# Minibinder variants against a DUF2877 domain-containing protein from Thermanaerovibrio

Target sequence: MRILGASSDLKSSTLRVREVHRRALNLEGPLGERYSLVTGPSMMGPRSALVDRLPVLPEGEMVKLEGGWDATYDPSLAGLRPRGRWRPLWLEWLELMDDPDLEVLRGPVRSGELMGLVGLGPGHTPAGDDLITGWLAARWTLGDLESTSRFLEGFDPGLTTWLGGDQMTWAARGFAWAPLKGLLSALSSSDPEGILDALGELEAVGHTSGRSCLVGLALGLEGAMEV

Starting binder: SLRARQDRELKAIARRVIQLRYRYGGQKQKNQAAGRPSRRARDRLASLERQAEATLRKLFRKARAYRNPKQLATAQRLQAFLRGLQ

Here is the predicted structure of the unmutated complex.
Amino acid sequence: MRILGASSDLKSSTLRVREVHRRALNLEGPLGERYSLVTGPSMMGPRSALVDRLPVLPEGEMVKLEGGWDATYDPSLAGLRPRGRWRPLWLEWLELMDDPDLEVLRGPVRSGELMGLVGLGPGHTPAGDDLITGWLAARWTLGDLESTSRFLEGFDPGLTTWLGGDQMTWAARGFAWAPLKGLLSALSSSDPEGILDALGELEAVGHTSGRSCLVGLALGLEGAMEV
Amino acid sequence: SLRARQDRELKAIARRVIQLRYRYGGQKQKNQAAGRPSRRARDRLASLERQAEATLRKLFRKARAYRNPKQLATAQRLQAFLRGLQ
Repeated sequence: MRILGASSDLKSSTLRVREVHRRALNLEGPLGERYSLVTGPSMMGPRSALVDRLPVLPEGEMVKLEGGWDATYDPSLAGLRPRGRWRPLWLEWLELMDDPDLEVLRGPVRSGELMGLVGLGPGHTPAGDDLITGWLAARWTLGDLESTSRFLEGFDPGLTTWLGGDQMTWAARGFAWAPLKGLLSALSSSDPEGILDALGELEAVGHTSGRSCLVGLALGLEGAMEV
Repeated sequence: SLRARQDRELKAIARRVIQLRYRYGGQKQKNQAAGRPSRRARDRLASLERQAEATLRKLFRKARAYRNPKQLATAQRLQAFLRGLQ
């Protein structure tokens, strides 16, 4: 295993393998914090390292990360201010998504209650958590820190998965995975080809995760839903 | 079903219109930043505009032929976006 690059917030630590996936190894630090080893730049996020290949390690195995990495991804959303010039066009892109697995989100979204989405849906990153992640990132970049703080105070991580809770927590604090930050960056610079590229990358994340995140982002930018 | 397959086809055409509009917008910004864009850059911009318009016309034709009012409304909204490319 060779580290090709790291998130700017990656720290040296001794970590335990918690989740083994085909393209990611999720590691748990001494305080329960998540670190990730990933095989693609589009999978980079907070506390992440890009590796040439994942080590073959079972759950429970210890991994030591020892500094000296090049920072190649900054997960911070600081300085981003999404602009509305291209919003009608990428909202039209969202309307063209055809994903019956997102139907479970309609009721809670219609109710307007963000907390009702926590843990909703199957898998390690439930679709409800992905929607909330996009929503929180949007509100954070618009300066609505009251809402993101209220989410952190009221959110019960026991109602969802470890990875889903981690994602939402980072987003509430103004940090995001590369596809989500990529879209927010392109919107902030009014870069139409950057928006197209980021939509494609985000839409390709997981079975429903990227599409759920896009819905949350749109709702958050519109100021819909409440914590 | 036949209607589901037709609707997926219309959505794919609509997504292509959106893709072309984004590429047109990007090329237009590059040409404006250059001040005096090359012939190749000017030809690419004109080509993207023609492709977006032709693809949009295809979307209108097929949405009408399939009697799909939802995607006809999509075509109308995309037409408004293309007219705003200027």

All structures and effects reported here were computed and, though plausible, have not been verified by experiment.

## 1. Arg21Gln, Tyr22Ile, Gly26Lys

With Arg21Gln, Tyr22Ile and Gly26Lys in its first helix, the binder was predicted to bind much more weakly than the starting design. Tyr22 had lain against a hydrophobic patch of target Trp86, Leu89, Pro192, Ile195 and Leu196 and hydrogen-bonded to the Trp90 backbone. No reliable pose emerged, so the loss of this ring was only a suspected cause.

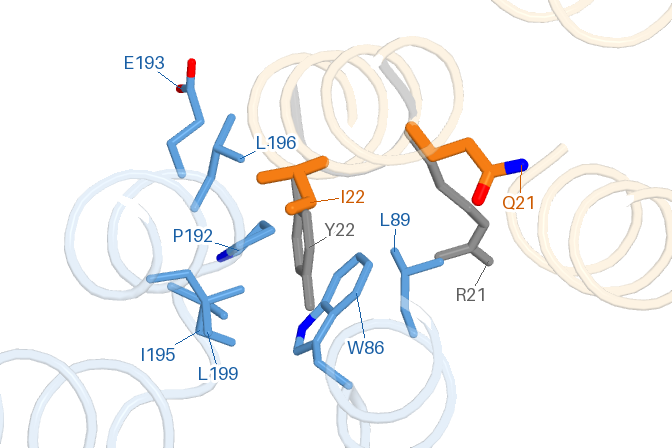
Tyr22Ile and Arg21Gln, laid onto the earlier pose near target Trp86, Leu89 and Leu196, with old side chains gray, new ones orange and target residues blue. Throughout, dashed lines are the polar contacts of just the one model drawn; the text counts only contacts that most of the models share.

## 2. Tyr22Met, Gly26Tyr, Gln29Asp

Tyr22Met, Gly26Tyr and Gln29Asp also gave much weaker predicted binding. Met22 retained only target Trp86 and Leu196, while Tyr26 met target Ser190, Pro192 and Ile195, and Asp29 paired with target Arg85. The binder shifted, pulling its Lys11 and Arg15 off target Leu96. The new contacts apparently could not replace the original fit.

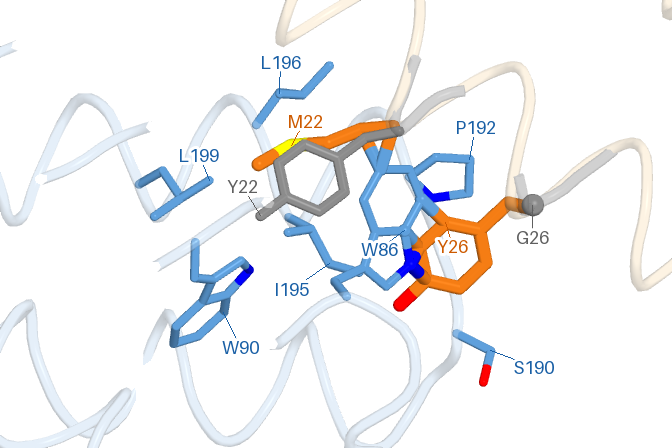
Tyr22Met and Gly26Tyr near target Trp86, Pro192 and Ile195, with the old binder laid onto the new pose.

## 3. Gln19Glu

The single mutation Gln19Glu, in helix 1, was predicted to tighten binding, and the variant became the current lead. Both side chains rested against target Trp93 and Leu196, so the contacts did not explain the gain.

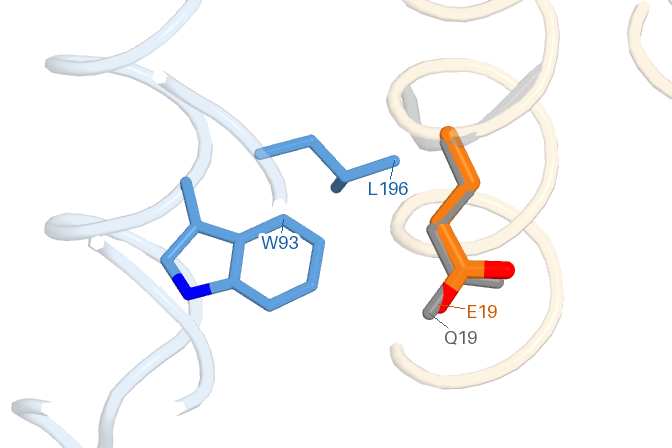
Gln19Glu beside target Trp93 and Leu196.

## 4. Ala14Trp, Tyr22Gln, Gln29Tyr

A variant carrying Ala14Trp, Tyr22Gln and Gln29Tyr was predicted to bind far more weakly than the current lead. It could not be placed on the target with confidence. Tryptophan may have crowded target Leu96, where Ala14 had fitted, and polar glutamine probably suited the hydrophobic patch poorly. Gln29's hydrogen bond to the target Ser190 backbone was also at stake.

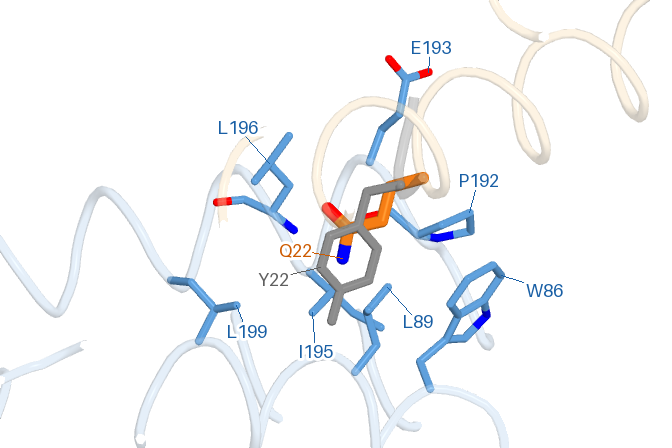
Tyr22Gln, laid onto the earlier pose near target Trp86, Pro192 and Leu196.

## 5. Arg21Gln, Tyr22Asn, Arg77Asn

Predicted binding fell sharply with Arg21Gln, Tyr22Asn and Arg77Asn, and the pose was again uncertain. A small amide replaced the ring at position 22, and neutral Asn77, in helix 3, could not reproduce arginine's salt bridge to target Glu92. Either change could have contributed, as could the loss of Arg21's packing against target Trp86 and Leu89.

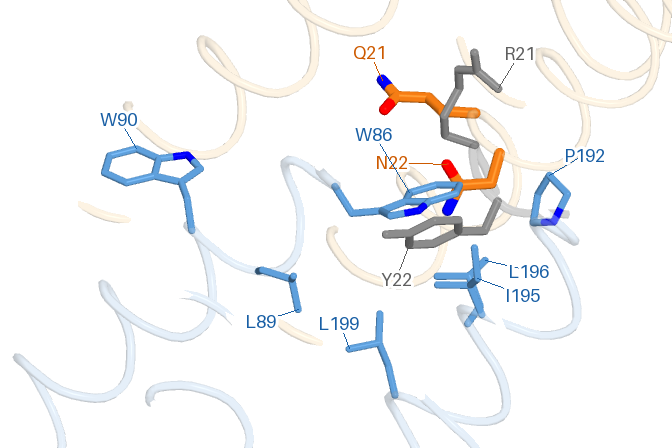
Tyr22Asn and Arg21Gln near target Trp86, Leu89 and Trp90.

## 6. Arg15Lys, Tyr22Leu, Arg23Gln

The combination of Arg15Lys, Tyr22Leu and Arg23Gln was predicted to bind more weakly. Lys15 preserved arginine's contacts, including a salt bridge to target Glu203. Leu22 covered much of the patch but lost target Ile195 and the bond to Trp90, and Gln23 gave up a salt bridge to target Glu193. These losses were the likelier causes.

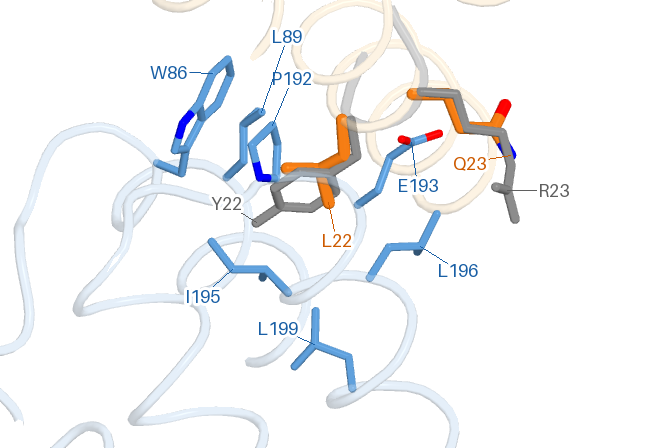
Tyr22Leu and Arg23Gln near target Glu193, Ile195 and Leu196.

## 7. Tyr22Phe, Gln71Met, Thr74Arg

Tyr22Phe, Gln71Met and Thr74Arg produced tighter predicted binding, and all three entered the current lead. Phe22 lacked the hydroxyl that had bonded to the target backbone, but kept every packing partner and added target Trp90 and Leu199. This suggested that the ring mattered more than the hydrogen bond. Arg74 formed salt bridges with target Glu92 and Glu95, while position 71 still only grazed target Leu96. No mutation could be credited alone.

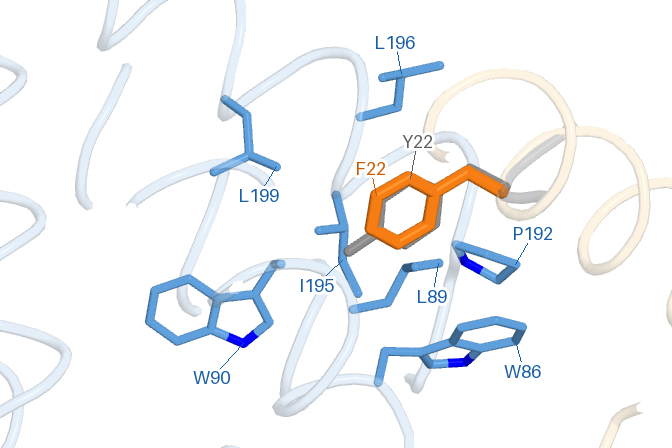
Tyr22Phe among target Trp86, Trp90, Leu196 and Leu199.

## 8. Ala14Tyr, Ile18Met, Phe22Lys

After Ala14Tyr, Ile18Met and Phe22Lys, the binder was predicted to bind much more weakly. No dependable pose was found. Burying lysine's charge in the hydrophobic patch would probably be costly, although added bulk at position 14 or disturbance of Ile18's packing against target Leu89, Glu92 and Trp93 could also have mattered.

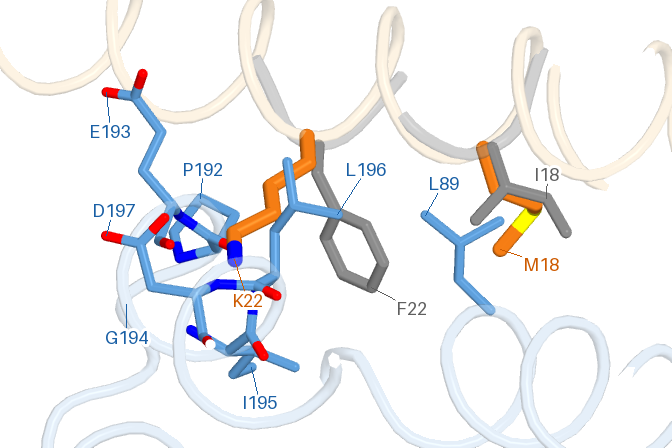
Phe22Lys and Ile18Met, laid onto the earlier pose near target Leu89, Pro192 and Leu196.

## 9. Arg21Ile, Lys28Arg, Arg74Ser

The variant with Arg21Ile, Lys28Arg and Arg74Ser was predicted to bind more tightly and became the current lead. Ile21 kept the contact with target Leu89, offering it a fully nonpolar neighbor, and position 28 had no stable partner before or after. Ser74 exchanged two salt bridges and contact with target Leu96 for a hydrogen bond to target Glu92. The contacts gave no clear reason for the gain.

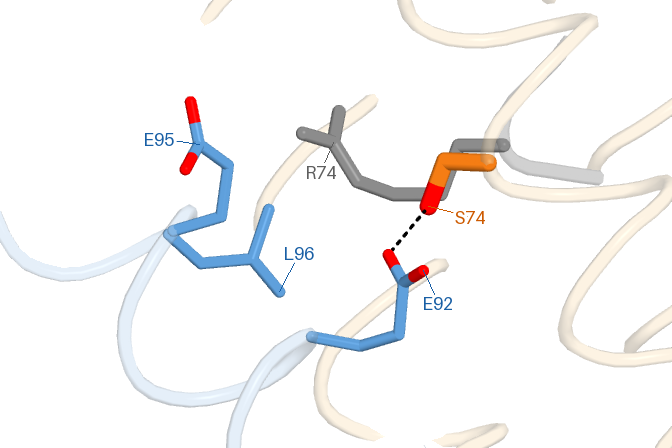
Arg74Ser near target Glu92, Glu95 and Leu96.

## 10. Arg15Glu

On its own, Arg15Glu weakened predicted binding greatly. Arginine had laid its long side chain across target Trp93 and Leu96 and paired with target Glu203, whereas glutamate made no lasting contact. The shorter, negative side chain probably both sacrificed packing and repelled this acidic part of the target.

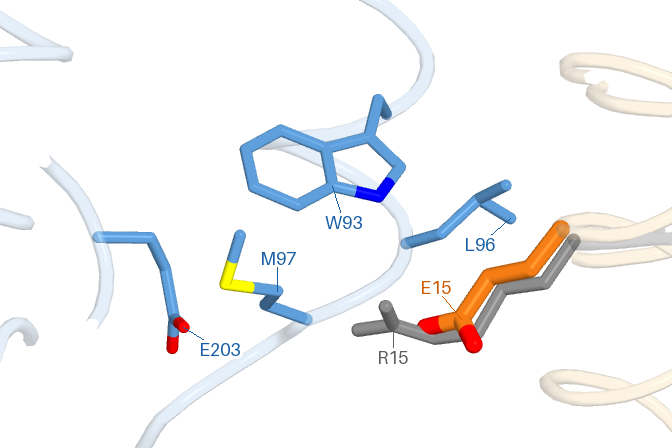
Arg15Glu near target Trp93, Leu96 and Glu203.

## 11. Gly25Ala, Leu78Ile, Phe81Tyr

Weaker binding was predicted for Gly25Ala, Leu78Ile and Phe81Tyr. Ala25 pressed against target Trp86 and Pro192, which glycine had only brushed, and Ile78 stayed on target Glu92. Tyr81 kept the ring's packing and added a hydrogen bond to the target Arg85 backbone. These additional contacts left the decline unexplained.

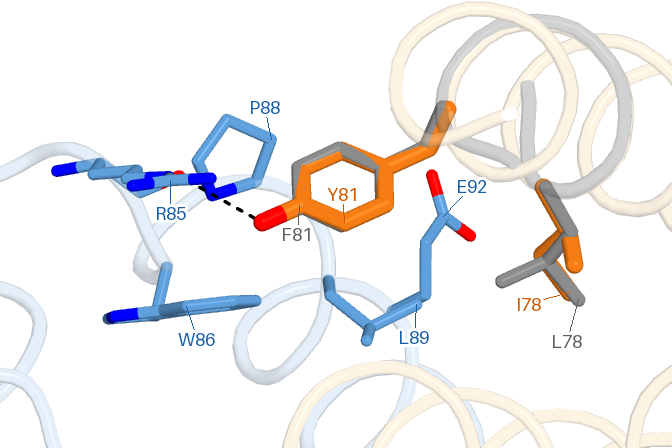
Phe81Tyr and Leu78Ile near target Arg85, Trp86, Pro88 and Glu92.

## 12. Arg15Lys, Phe22Met, Phe81His

Arg15Lys, Phe22Met and Phe81His together were predicted to bind far more weakly. Lys15 again kept arginine's partners, but Met22 lost target Trp90 and Leu199, and the more polar His81 lost target Trp86. Binder Gln29 and Lys30 also left their partners, although new polar contacts formed. Poorer coverage of the hydrophobic surface was a plausible cause.

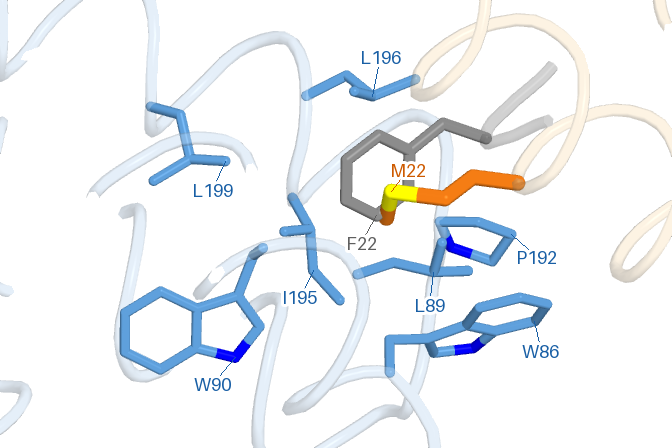
Phe22Met near target Trp86, Trp90 and Leu199.

## 13. Gln29Arg

Gln29Arg left predicted binding essentially unchanged and was not kept. Arginine retained the hydrogen bond to the target Ser190 backbone, added one to that of Ser189, and packed against target Asp191 instead of Pro192. This loop seemed to accept either polar side chain.

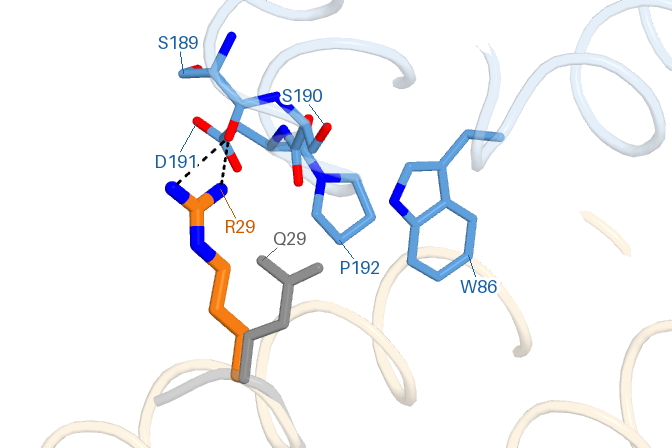
Gln29Arg beside target Ser189, Ser190, Asp191 and Pro192.

## 14. Met71Ala, Ser74Arg, Gly84Glu

With Met71Ala, Ser74Arg and Gly84Glu, the binder was predicted to bind about as tightly as the current lead, which was retained. Arg74 regained its salt bridges to target Glu92 and Glu95, while Ala71 and Glu84 had no steady partners. As in variant 9, these bridges appeared dispensable.

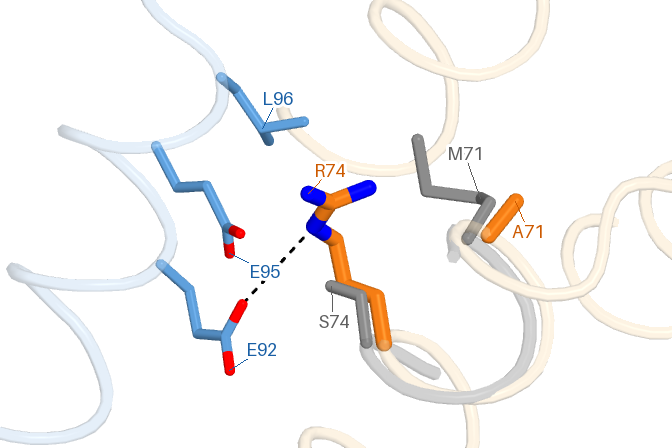
Ser74Arg and Met71Ala near target Glu92, Glu95 and Leu96.

## 15. Ile18Val

Ile18Val made no appreciable difference to predicted binding and was not carried forward. The shorter valine lost target Glu92 but still packed against target Leu89 and Trp93, suggesting that the nonpolar contacts were the important ones.

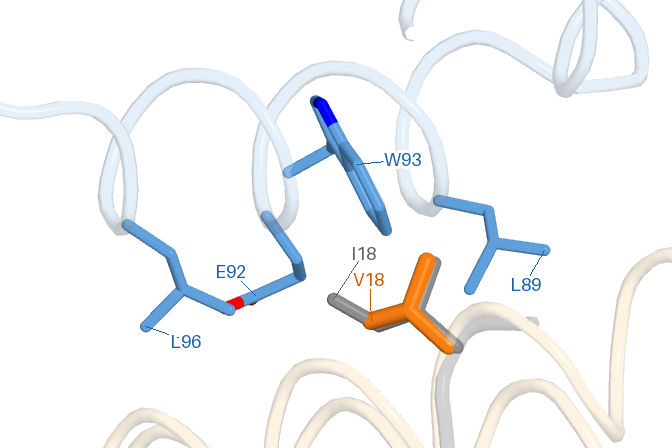
Ile18Val near target Leu89, Glu92 and Trp93.

## 16. Ala14Arg, Arg77Lys, Leu85Phe

Ala14Arg, Arg77Lys and Leu85Phe resulted in weaker predicted binding. Lys77 maintained the salt bridge to target Glu92, and binder Phe85 added target Arg85 to its contact with Trp86. Arg14 traded packing on target Leu96 for a salt bridge to target Glu95, possibly a poor exchange, though its effect was not isolated.

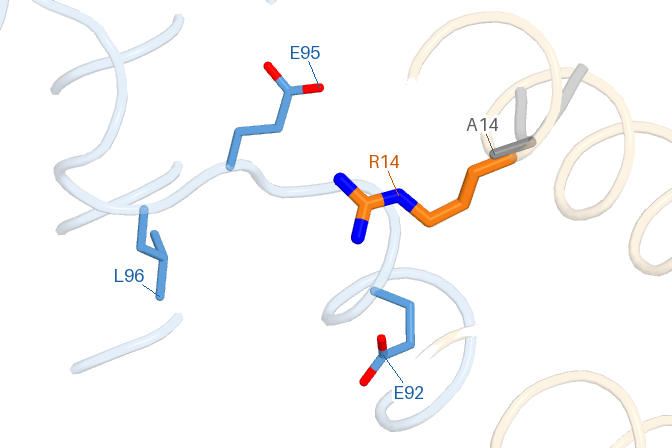
Ala14Arg near target Glu92, Glu95 and Leu96.

## Resulting design and target preferences

Variant 9 was the best design overall: SLRARQDRELKAIARRVIELIFRYGGQRQKNQAAGRPSRRARDRLASLERQAEATLRKLFRKARAYRNPKMLASAQRLQAFLRGLQ

It differed from the starting binder by Gln19Glu, Arg21Ile, Tyr22Phe, Lys28Arg, Gln71Met and Thr74Ser, and was predicted to bind much more tightly, with a confidently modelled interface.

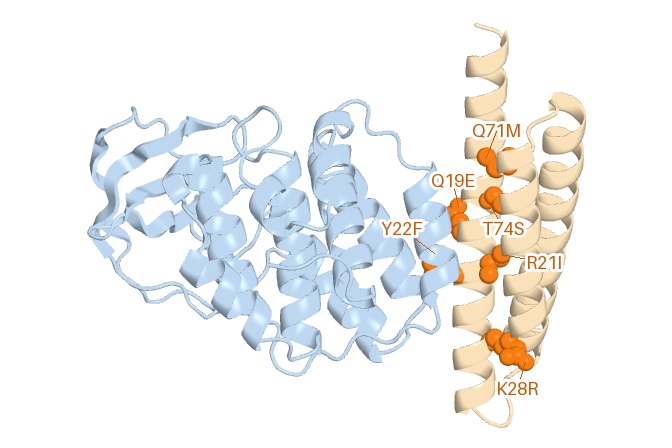
The final complex, with the target pale blue, the binder pale orange and side chains that differ from the start as orange spheres.

The predictions favored an aromatic ring at binder position 22, with phenylalanine reaching the most of the patch formed by target Trp86, Leu89, Trp90, Pro192, Ile195, Leu196 and Leu199. Every variant with a nonaromatic residue there fared worse, though each carried other mutations. Isoleucine or valine at binder position 18, together with Ala14, Ile21 and Phe81, extended the nonpolar contact.

Around this core, the predictions favored a long, positive side chain at binder position 15, spanning target Trp93 and Leu96 and reaching Glu203. Binder Lys11, Arg23, Lys30, Lys70 and Arg77 paired with other target acids. Glutamate was preferred to glutamine at position 19, while positions 29 and 74 appeared tolerant.

The predictions argued against a negative charge at binder position 15, against losing the ring at 22 and, less certainly, against bulky residues at 14. Extra hydrogen bonds or salt bridges did not reliably improve predicted binding.